The starting design was a 93-residue helical minibinder set against a cyclic nucleotide-binding domain-containing protein from Epsilonproteobacteria.

Target sequence: MENPIFEGLNEEEKRSFLSLFTKKEVQKGDVIKQEGDRLKKGFFLENGRLVVKKHSSEGEIEVATISDSSLFFSLTCLVDGGKSLTTVEAQENSTILEISQKEFFAFCQKNPATGVKILKNITLLLAKYLRKSDEKIVQMYKTLEEVL

Starting design: GDDDEEEEEEEEEKEEKLKKLRKKLRALIKKAKAVRRAYRLNRRRRRENGDDDDEEDDEIEAALIRELKALVVRIVVTIDQMTDLKYPDLAVV

No binding was measured: every structure and outcome described here came from computational prediction.

The binder's two long helices lay against the target's last helix, with binder Ile29, Ala32, Val72, Ile75, Val76 and Ile79 covering the stretch from target Gln139 to Leu148. Binder Asp80 paired with target Lys54 and Lys136. A short third helix and the chain's end reached target Tyr129 and the segment from Phe73 to Thr76. All changes were made in the binder, and each design was compared with the parent sequence, the best one up to that point.

## Design 1: Thr83

Thr83, in the second helix, packed against target Lys136 and was changed to Val. Predicted binding was greatly reduced, and no reliable complex emerged. Val is nearly the same shape as Thr, so the missing hydroxyl may have mattered, although no hydrogen bond to the target had been seen.

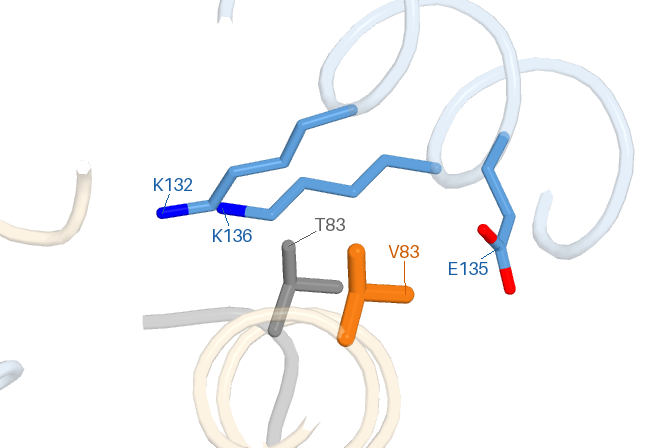
Thr83 to Val near target Lys132, Glu135 and Lys136, with the old side chain in gray, the new one in orange and target residues in blue. Throughout, dashed lines are the polar contacts of just the one model drawn; the text goes by what most predictions agree on, which may be fewer bonds.

## Design 2: Glu10

In the first helix, Glu10 grazed target Ser67. Changing it to Arg left predicted binding essentially unchanged, and the parent was kept. Arg also just brushed Ser67, suggesting that this peripheral site could accept either charge.

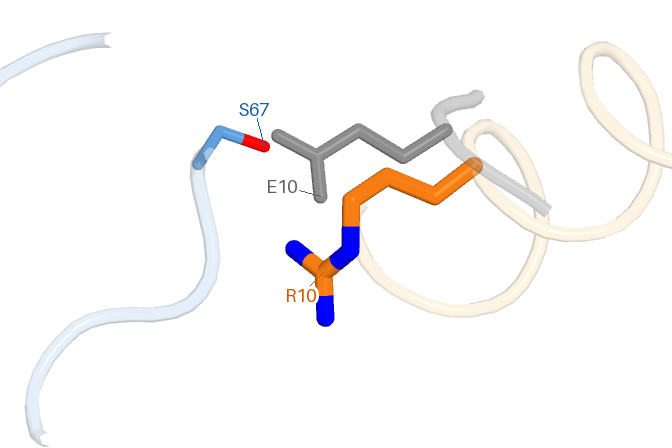
Glu10 to Arg beside target Ser67.

## Design 3: Val76

Val76 to Leu altered a second-helix residue that rested on target Met140. The change was predicted to improve binding, and this design became the parent sequence. Leu kept Met140 and also reached target Leu144, probably because its longer side chain filled more of the hydrophobic space between the helices.

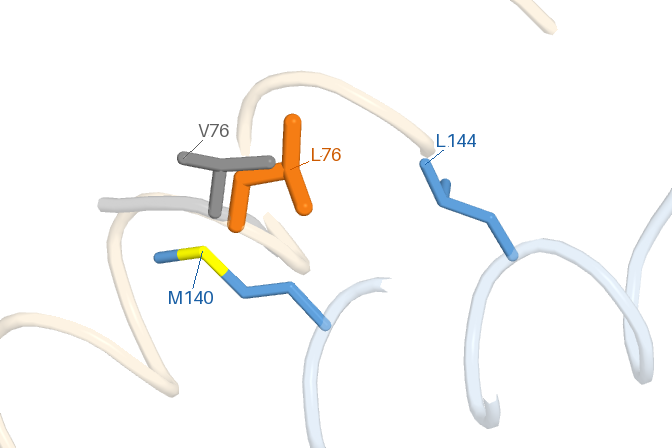
Val76 to Leu with target Met140 and Leu144.

## Design 4: Arg40, Leu68 and Thr83

This design combined Arg40 to Val, Leu68 to Tyr and Thr83 to Ile. Arg40 had skimmed target Leu148, Leu68 had packed on it, and Thr83 had met target Lys136. Predicted binding was sharply reduced, with no dependable placement of the binder. A second hydrophobic replacement at 83 was a natural suspect after design 1, but the three effects could not be separated.

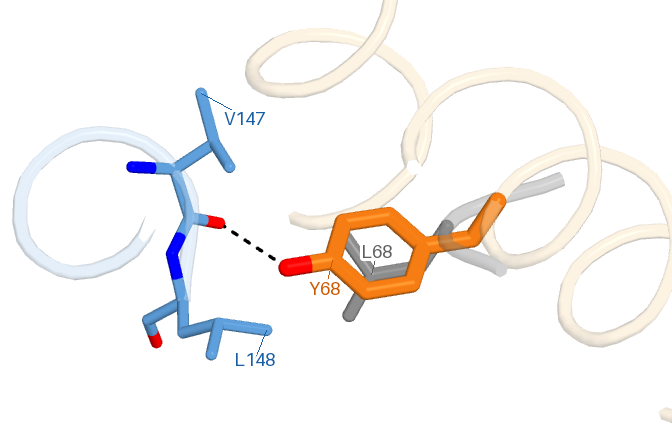
Leu68 to Tyr near target Val147 and Leu148.

## Design 5: Val93

The binder's last residue, Val93, packed on target Leu75 and Tyr129 and hydrogen-bonded through its backbone to target Leu75 and Thr76. It was changed to Asn. Predicted binding was improved, and Asn93 was carried forward.

The Asn side chain made hydrogen bonds to the backbone of target Phe72, Ser74 and Leu75, while packing on Phe73, Leu75 and Tyr129. Binder Val92 gained a bond to target Lys33, and binder Asp89 lost one to target Tyr129. The pocket seemed to offer backbone groups that an amide could satisfy and a hydrocarbon could not.

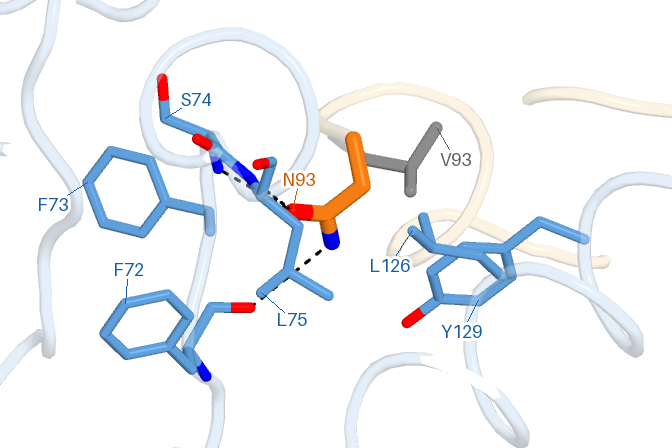
Val93 to Asn among target Phe72, Phe73, Ser74, Leu75 and Tyr129.

## Design 6: Leu68

Leu68, which lay against target Leu148 from the second helix, was changed to Glu. Predicted binding stayed about the same, so the parent stood. Glu still packed on Leu148, presumably because at the target's chain end its carbon stem could make contact while its charge stayed in water.

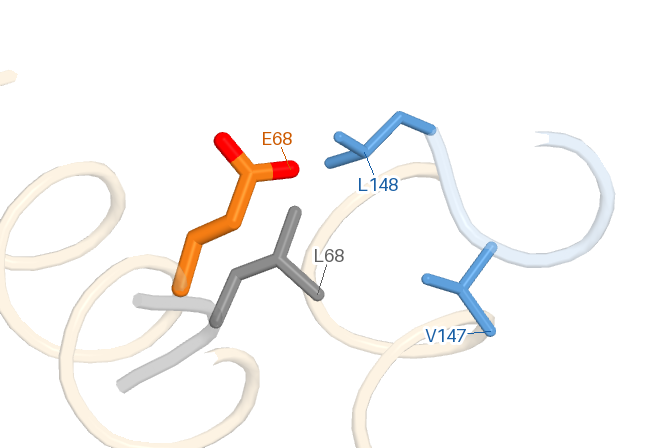
Leu68 to Glu beside target Val147 and Leu148.

## Design 7: Asp80

Asp80 to Pro replaced the second-helix residue that formed salt bridges with target Lys54 and Lys136. This was predicted to impair binding severely. Pro touched target Lys136 and Met140 but could make neither bridge. Binder Asp84 also lost its bridge to target Lys54, and binder Ala91 and Val92 each lost a hydrogen bond. Because proline disrupts helices, backbone distortion may have counted as much as the missing charge.

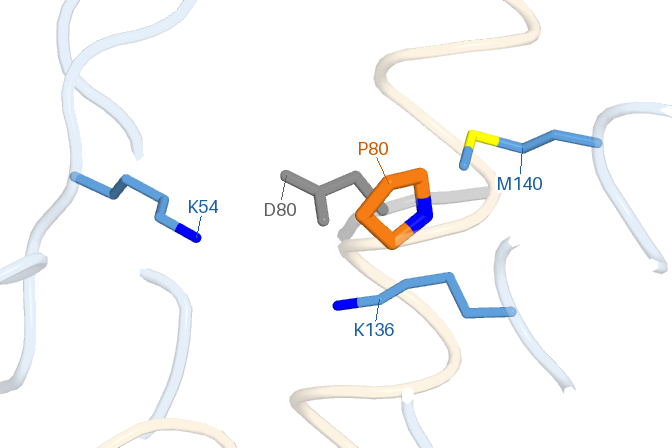
Asp80 to Pro with target Lys54, Lys136 and Met140.

## Design 8: Asn93

Asn93, with its side chain bonded to the backbone of target Phe72, Ser74 and Leu75, was changed to Ile. Predicted binding was reduced. Ile bonded through its own backbone to target Leu75 and Thr76 and packed on Tyr129, much as Val had. The loss of the amide's hydrogen bonds was the likely cost.

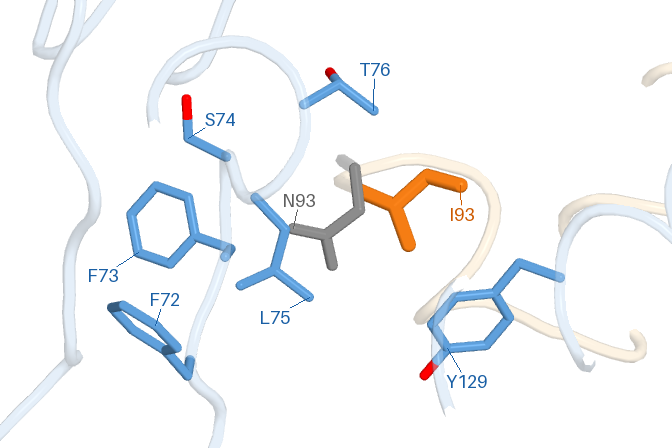
Asn93 to Ile near target Phe72 through Thr76 and Tyr129.

## Design 9: Arg36

In the parent, first-helix Arg36 packed on target Leu148. With Arg36 changed to Ile, predicted binding was heavily reduced and the complex could not be modelled with confidence. One packing contact hardly explained so large an effect. In the starting design, however, Arg36 had bonded to the backbone of target Glu146 and Val147, so a long, positive side chain may have suited the negative end of that helix.

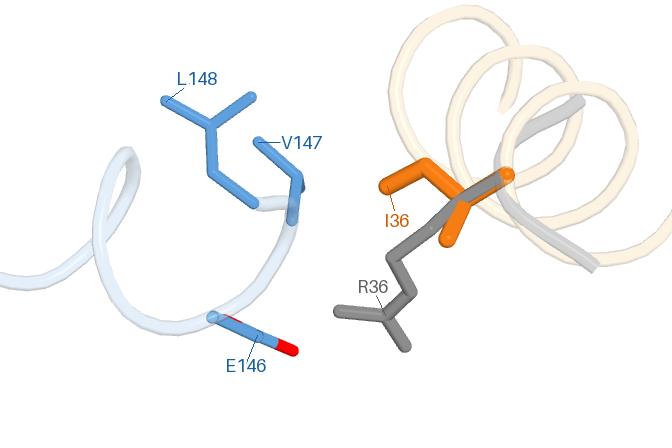
Arg36 to Ile, laid onto the parent's pose, near target Glu146, Val147 and Leu148.

## Design 10: Asn93

Asn93 to Tyr placed an aromatic ring where the amide had bonded to the backbone of target Phe72, Ser74 and Leu75. The design was predicted to impair binding greatly. Tyr packed on target Thr76 and Tyr129 and made backbone bonds, but the side-chain bonds vanished, as did the bridge from binder Asp89 to target Lys128. Ile had lost these too, so the ring's bulk may have explained the steeper decline.

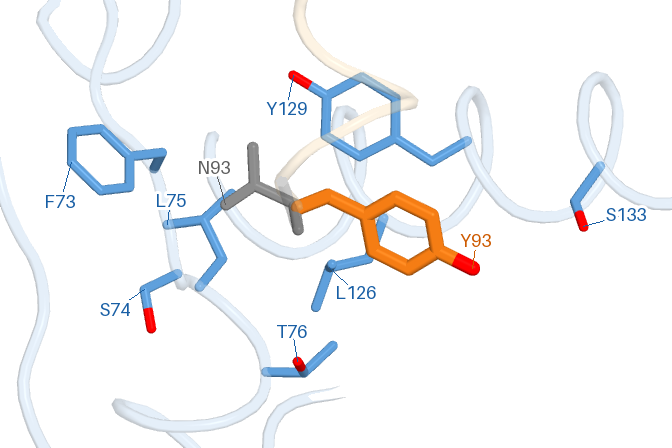
Asn93 to Tyr near target Phe73 through Thr76, Tyr129 and Ser133.

## Design 11: Val92

Val92, in the third helix, packed on target Val52, Ile66 and Phe73 and was changed to Ala. There was no appreciable change in predicted binding, and Val was retained. Of those three contacts Ala kept only Phe73, but its backbone still bonded to target Lys33 and Ser74. Those bonds may have mattered more than filling the pocket.

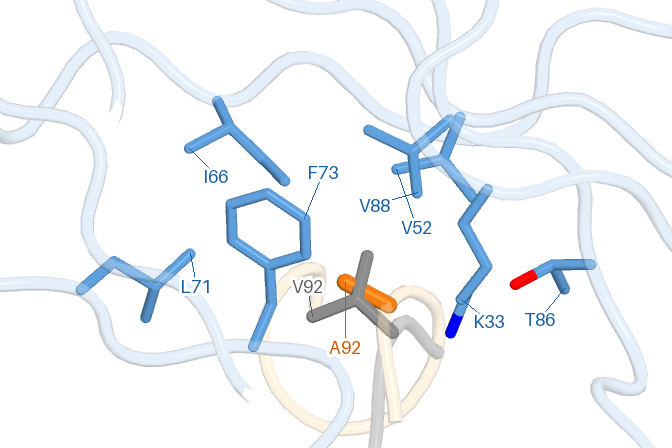
Val92 to Ala among target Lys33, Val52, Ile66 and Phe73.

## Design 12: Lys69, Arg74 and Leu85

Three second-helix changes came together: Lys69 to Ala, Arg74 to Lys and Leu85 to Arg. In the parent, the first two had no lasting target contact, and Leu85 only brushed target Val63. Predicted binding was greatly reduced, leaving no trustworthy pose. These sparse contacts did not explain the result.

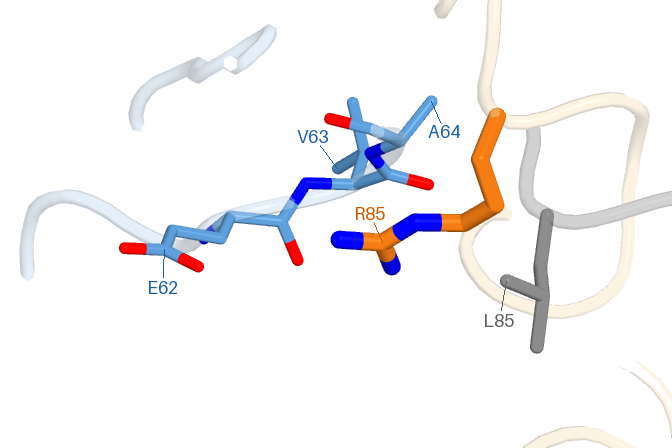
Leu85 to Arg, laid onto the parent's pose, near target Glu62, Val63 and Ala64.

## Design 13: Ile29, Lys33 and Val92

Ile29 to Tyr and Lys33 to Ala in the first helix were joined by Val92 to Asp. Ile29 had packed on target Thr143 and Val147, binder Lys33 had paired with target Glu146, and Val92 had sat against target Val52, Ile66 and Phe73. Together they were predicted to impair binding severely, and the binder found no convincing position. Crowding at 29, a lost salt bridge and a charge in a hydrophobic pocket were all plausible causes.

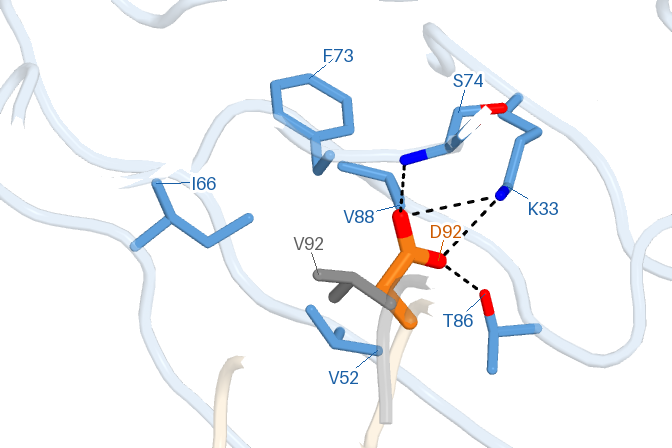
Val92 to Asp among target Val52, Ile66, Phe73 and Ser74.

## Design 14: Glu55, Asp84 and Leu90

The changes were Glu55 to Asp, Asp84 to Leu and Leu90 to Tyr. Glu55 had no stable target contact, Asp84 paired with target Lys54 and touched Val63, and Leu90 packed on target Tyr129 and Lys132. Predicted binding was improved, and all three entered the parent sequence.

Leu84 packed on target Lys54 and Val63, Tyr90 extended its contacts to target Ser133, and Asp55 stayed clear of the target. Binder Lys24 gained a bridge to target Glu58 and binder Tyr87 a hydrogen bond to target Glu135, while binder Asp80 lost its bridge to target Lys54. Broader packing may have outweighed the lost charge pairs, but no single change could be credited.

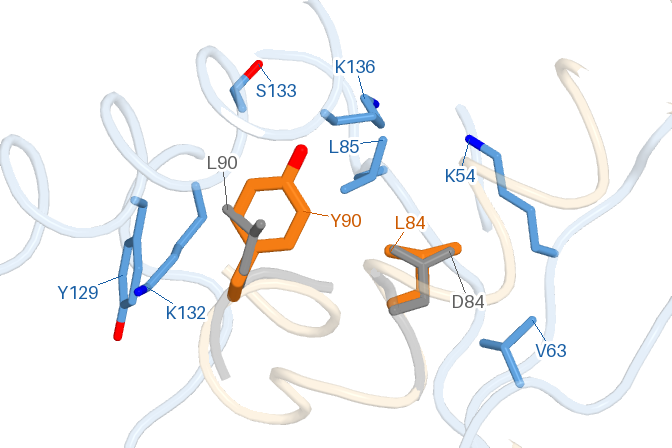
Leu90 to Tyr and Asp84 to Leu with target Lys54, Val63, Tyr129, Lys132 and Ser133.

## Design 15: Arg74, Leu76 and Tyr90

This design carried Arg74 to Gln, Leu76 to Ala and Tyr90 to His. Arg74 now paired with target Glu58, Leu76 covered target Met140 and Leu144, and Tyr90 met target Tyr129, Lys132 and Ser133. Predicted binding was much reduced. Gln made no steady contact, Ala scarcely reached Met140, and His held only Tyr129, adding a bond to its backbone. The thinner packing at 76 fitted the lesson of design 3, though any of the changes could have contributed.

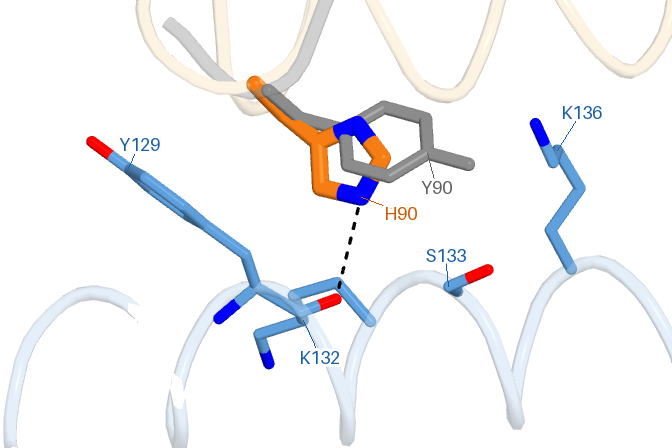
Tyr90 to His near target Tyr129, Lys132, Ser133 and Lys136.

## Design 16: Val73, Val77 and Ala91

Val73 to Ala, Val77 to Ile and Ala91 to Val were made at once. Val73 had grazed target Ser57, Val77 had packed on target Ser56, and the Ala91 backbone had bonded to target Thr86. The combination was predicted to impair binding greatly. Ala73 still grazed Ser57, Ile77 only brushed target Ser56 and Ile61, and Val91 packed on target Val52 and Ala64 but lost the Thr86 bond. The larger side chains may have nudged the binder out of place.

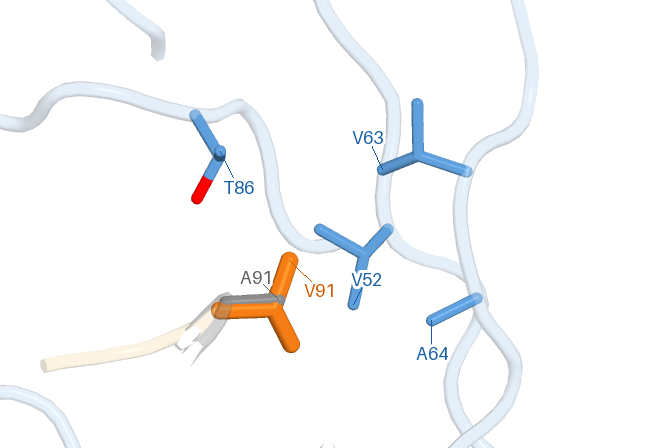
Ala91 to Val near target Val52, Val63, Ala64 and Thr86.

## Design 17: Leu85

Leu85, in light contact with target Val63, was changed to Arg on its own. Predicted binding was effectively unchanged, and the parent was kept. Arg packed on Val63 and bonded to the backbone of target Glu62, perhaps offset by the loss of the bridge from binder Arg74 to target Glu58. Arg85 alone was therefore an unlikely explanation for design 12, although that design had a different parent.

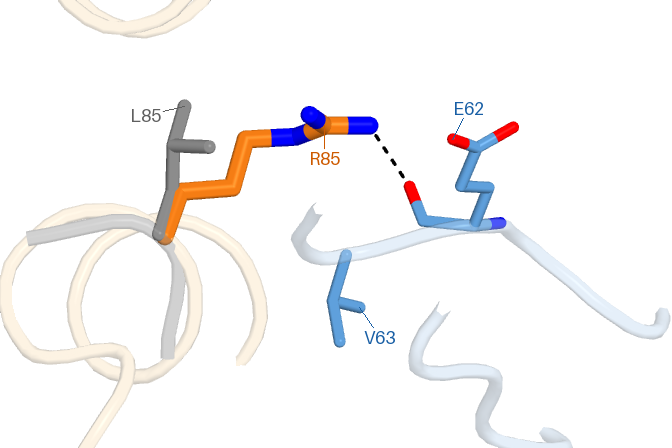
Leu85 to Arg beside target Glu62 and Val63.

## The resulting sequence

Design 14 was the best overall, carrying Glu55 to Asp, Val76 to Leu, Asp84 to Leu, Leu90 to Tyr and Val93 to Asn. Its interface was modelled with confidence, and predicted binding was greatly improved over the start.

Final design: GDDDEEEEEEEEEKEEKLKKLRKKLRALIKKAKAVRRAYRLNRRRRRENGDDDDDEDDEIEAALIRELKALVVRILVTIDQMTLLKYPDYAVN

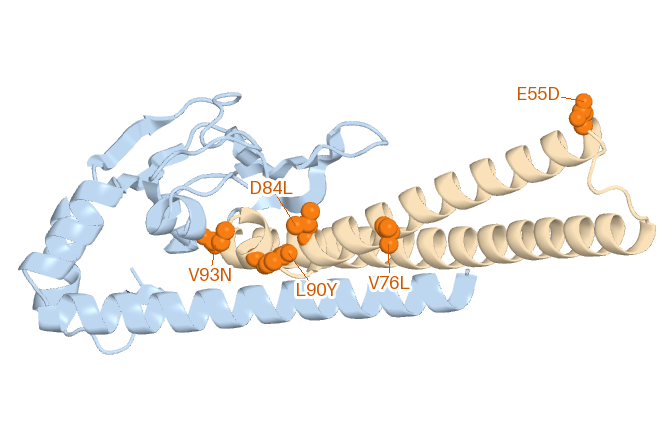
The final complex, with the target in pale blue, the binder in pale orange and side chains that differ from the start as orange spheres.

## What this target wants

The predictions favored hydrophobic cover along the target's last helix, supplied by binder positions 29, 32, 72, 75, 76 and 79, with Leu preferred to Val at 76. At the binder's tip they favored a small amide, Asn93, that could bond to the backbone of target Phe72, Ser74 and Leu75. They also favored keeping Arg36 at the end of the target's last helix, and Asp80 and Thr83 beside target Lys136. Leu84 and Tyr90 were supported only as part of a combination.

Arg10, Glu68, Arg85 and Ala92 were each tolerated without predicted gain. The changes to avoid, by these predictions, were hydrophobic or bulky residues at 93, Val in place of Thr83, Ile in place of Arg36, and proline at 80.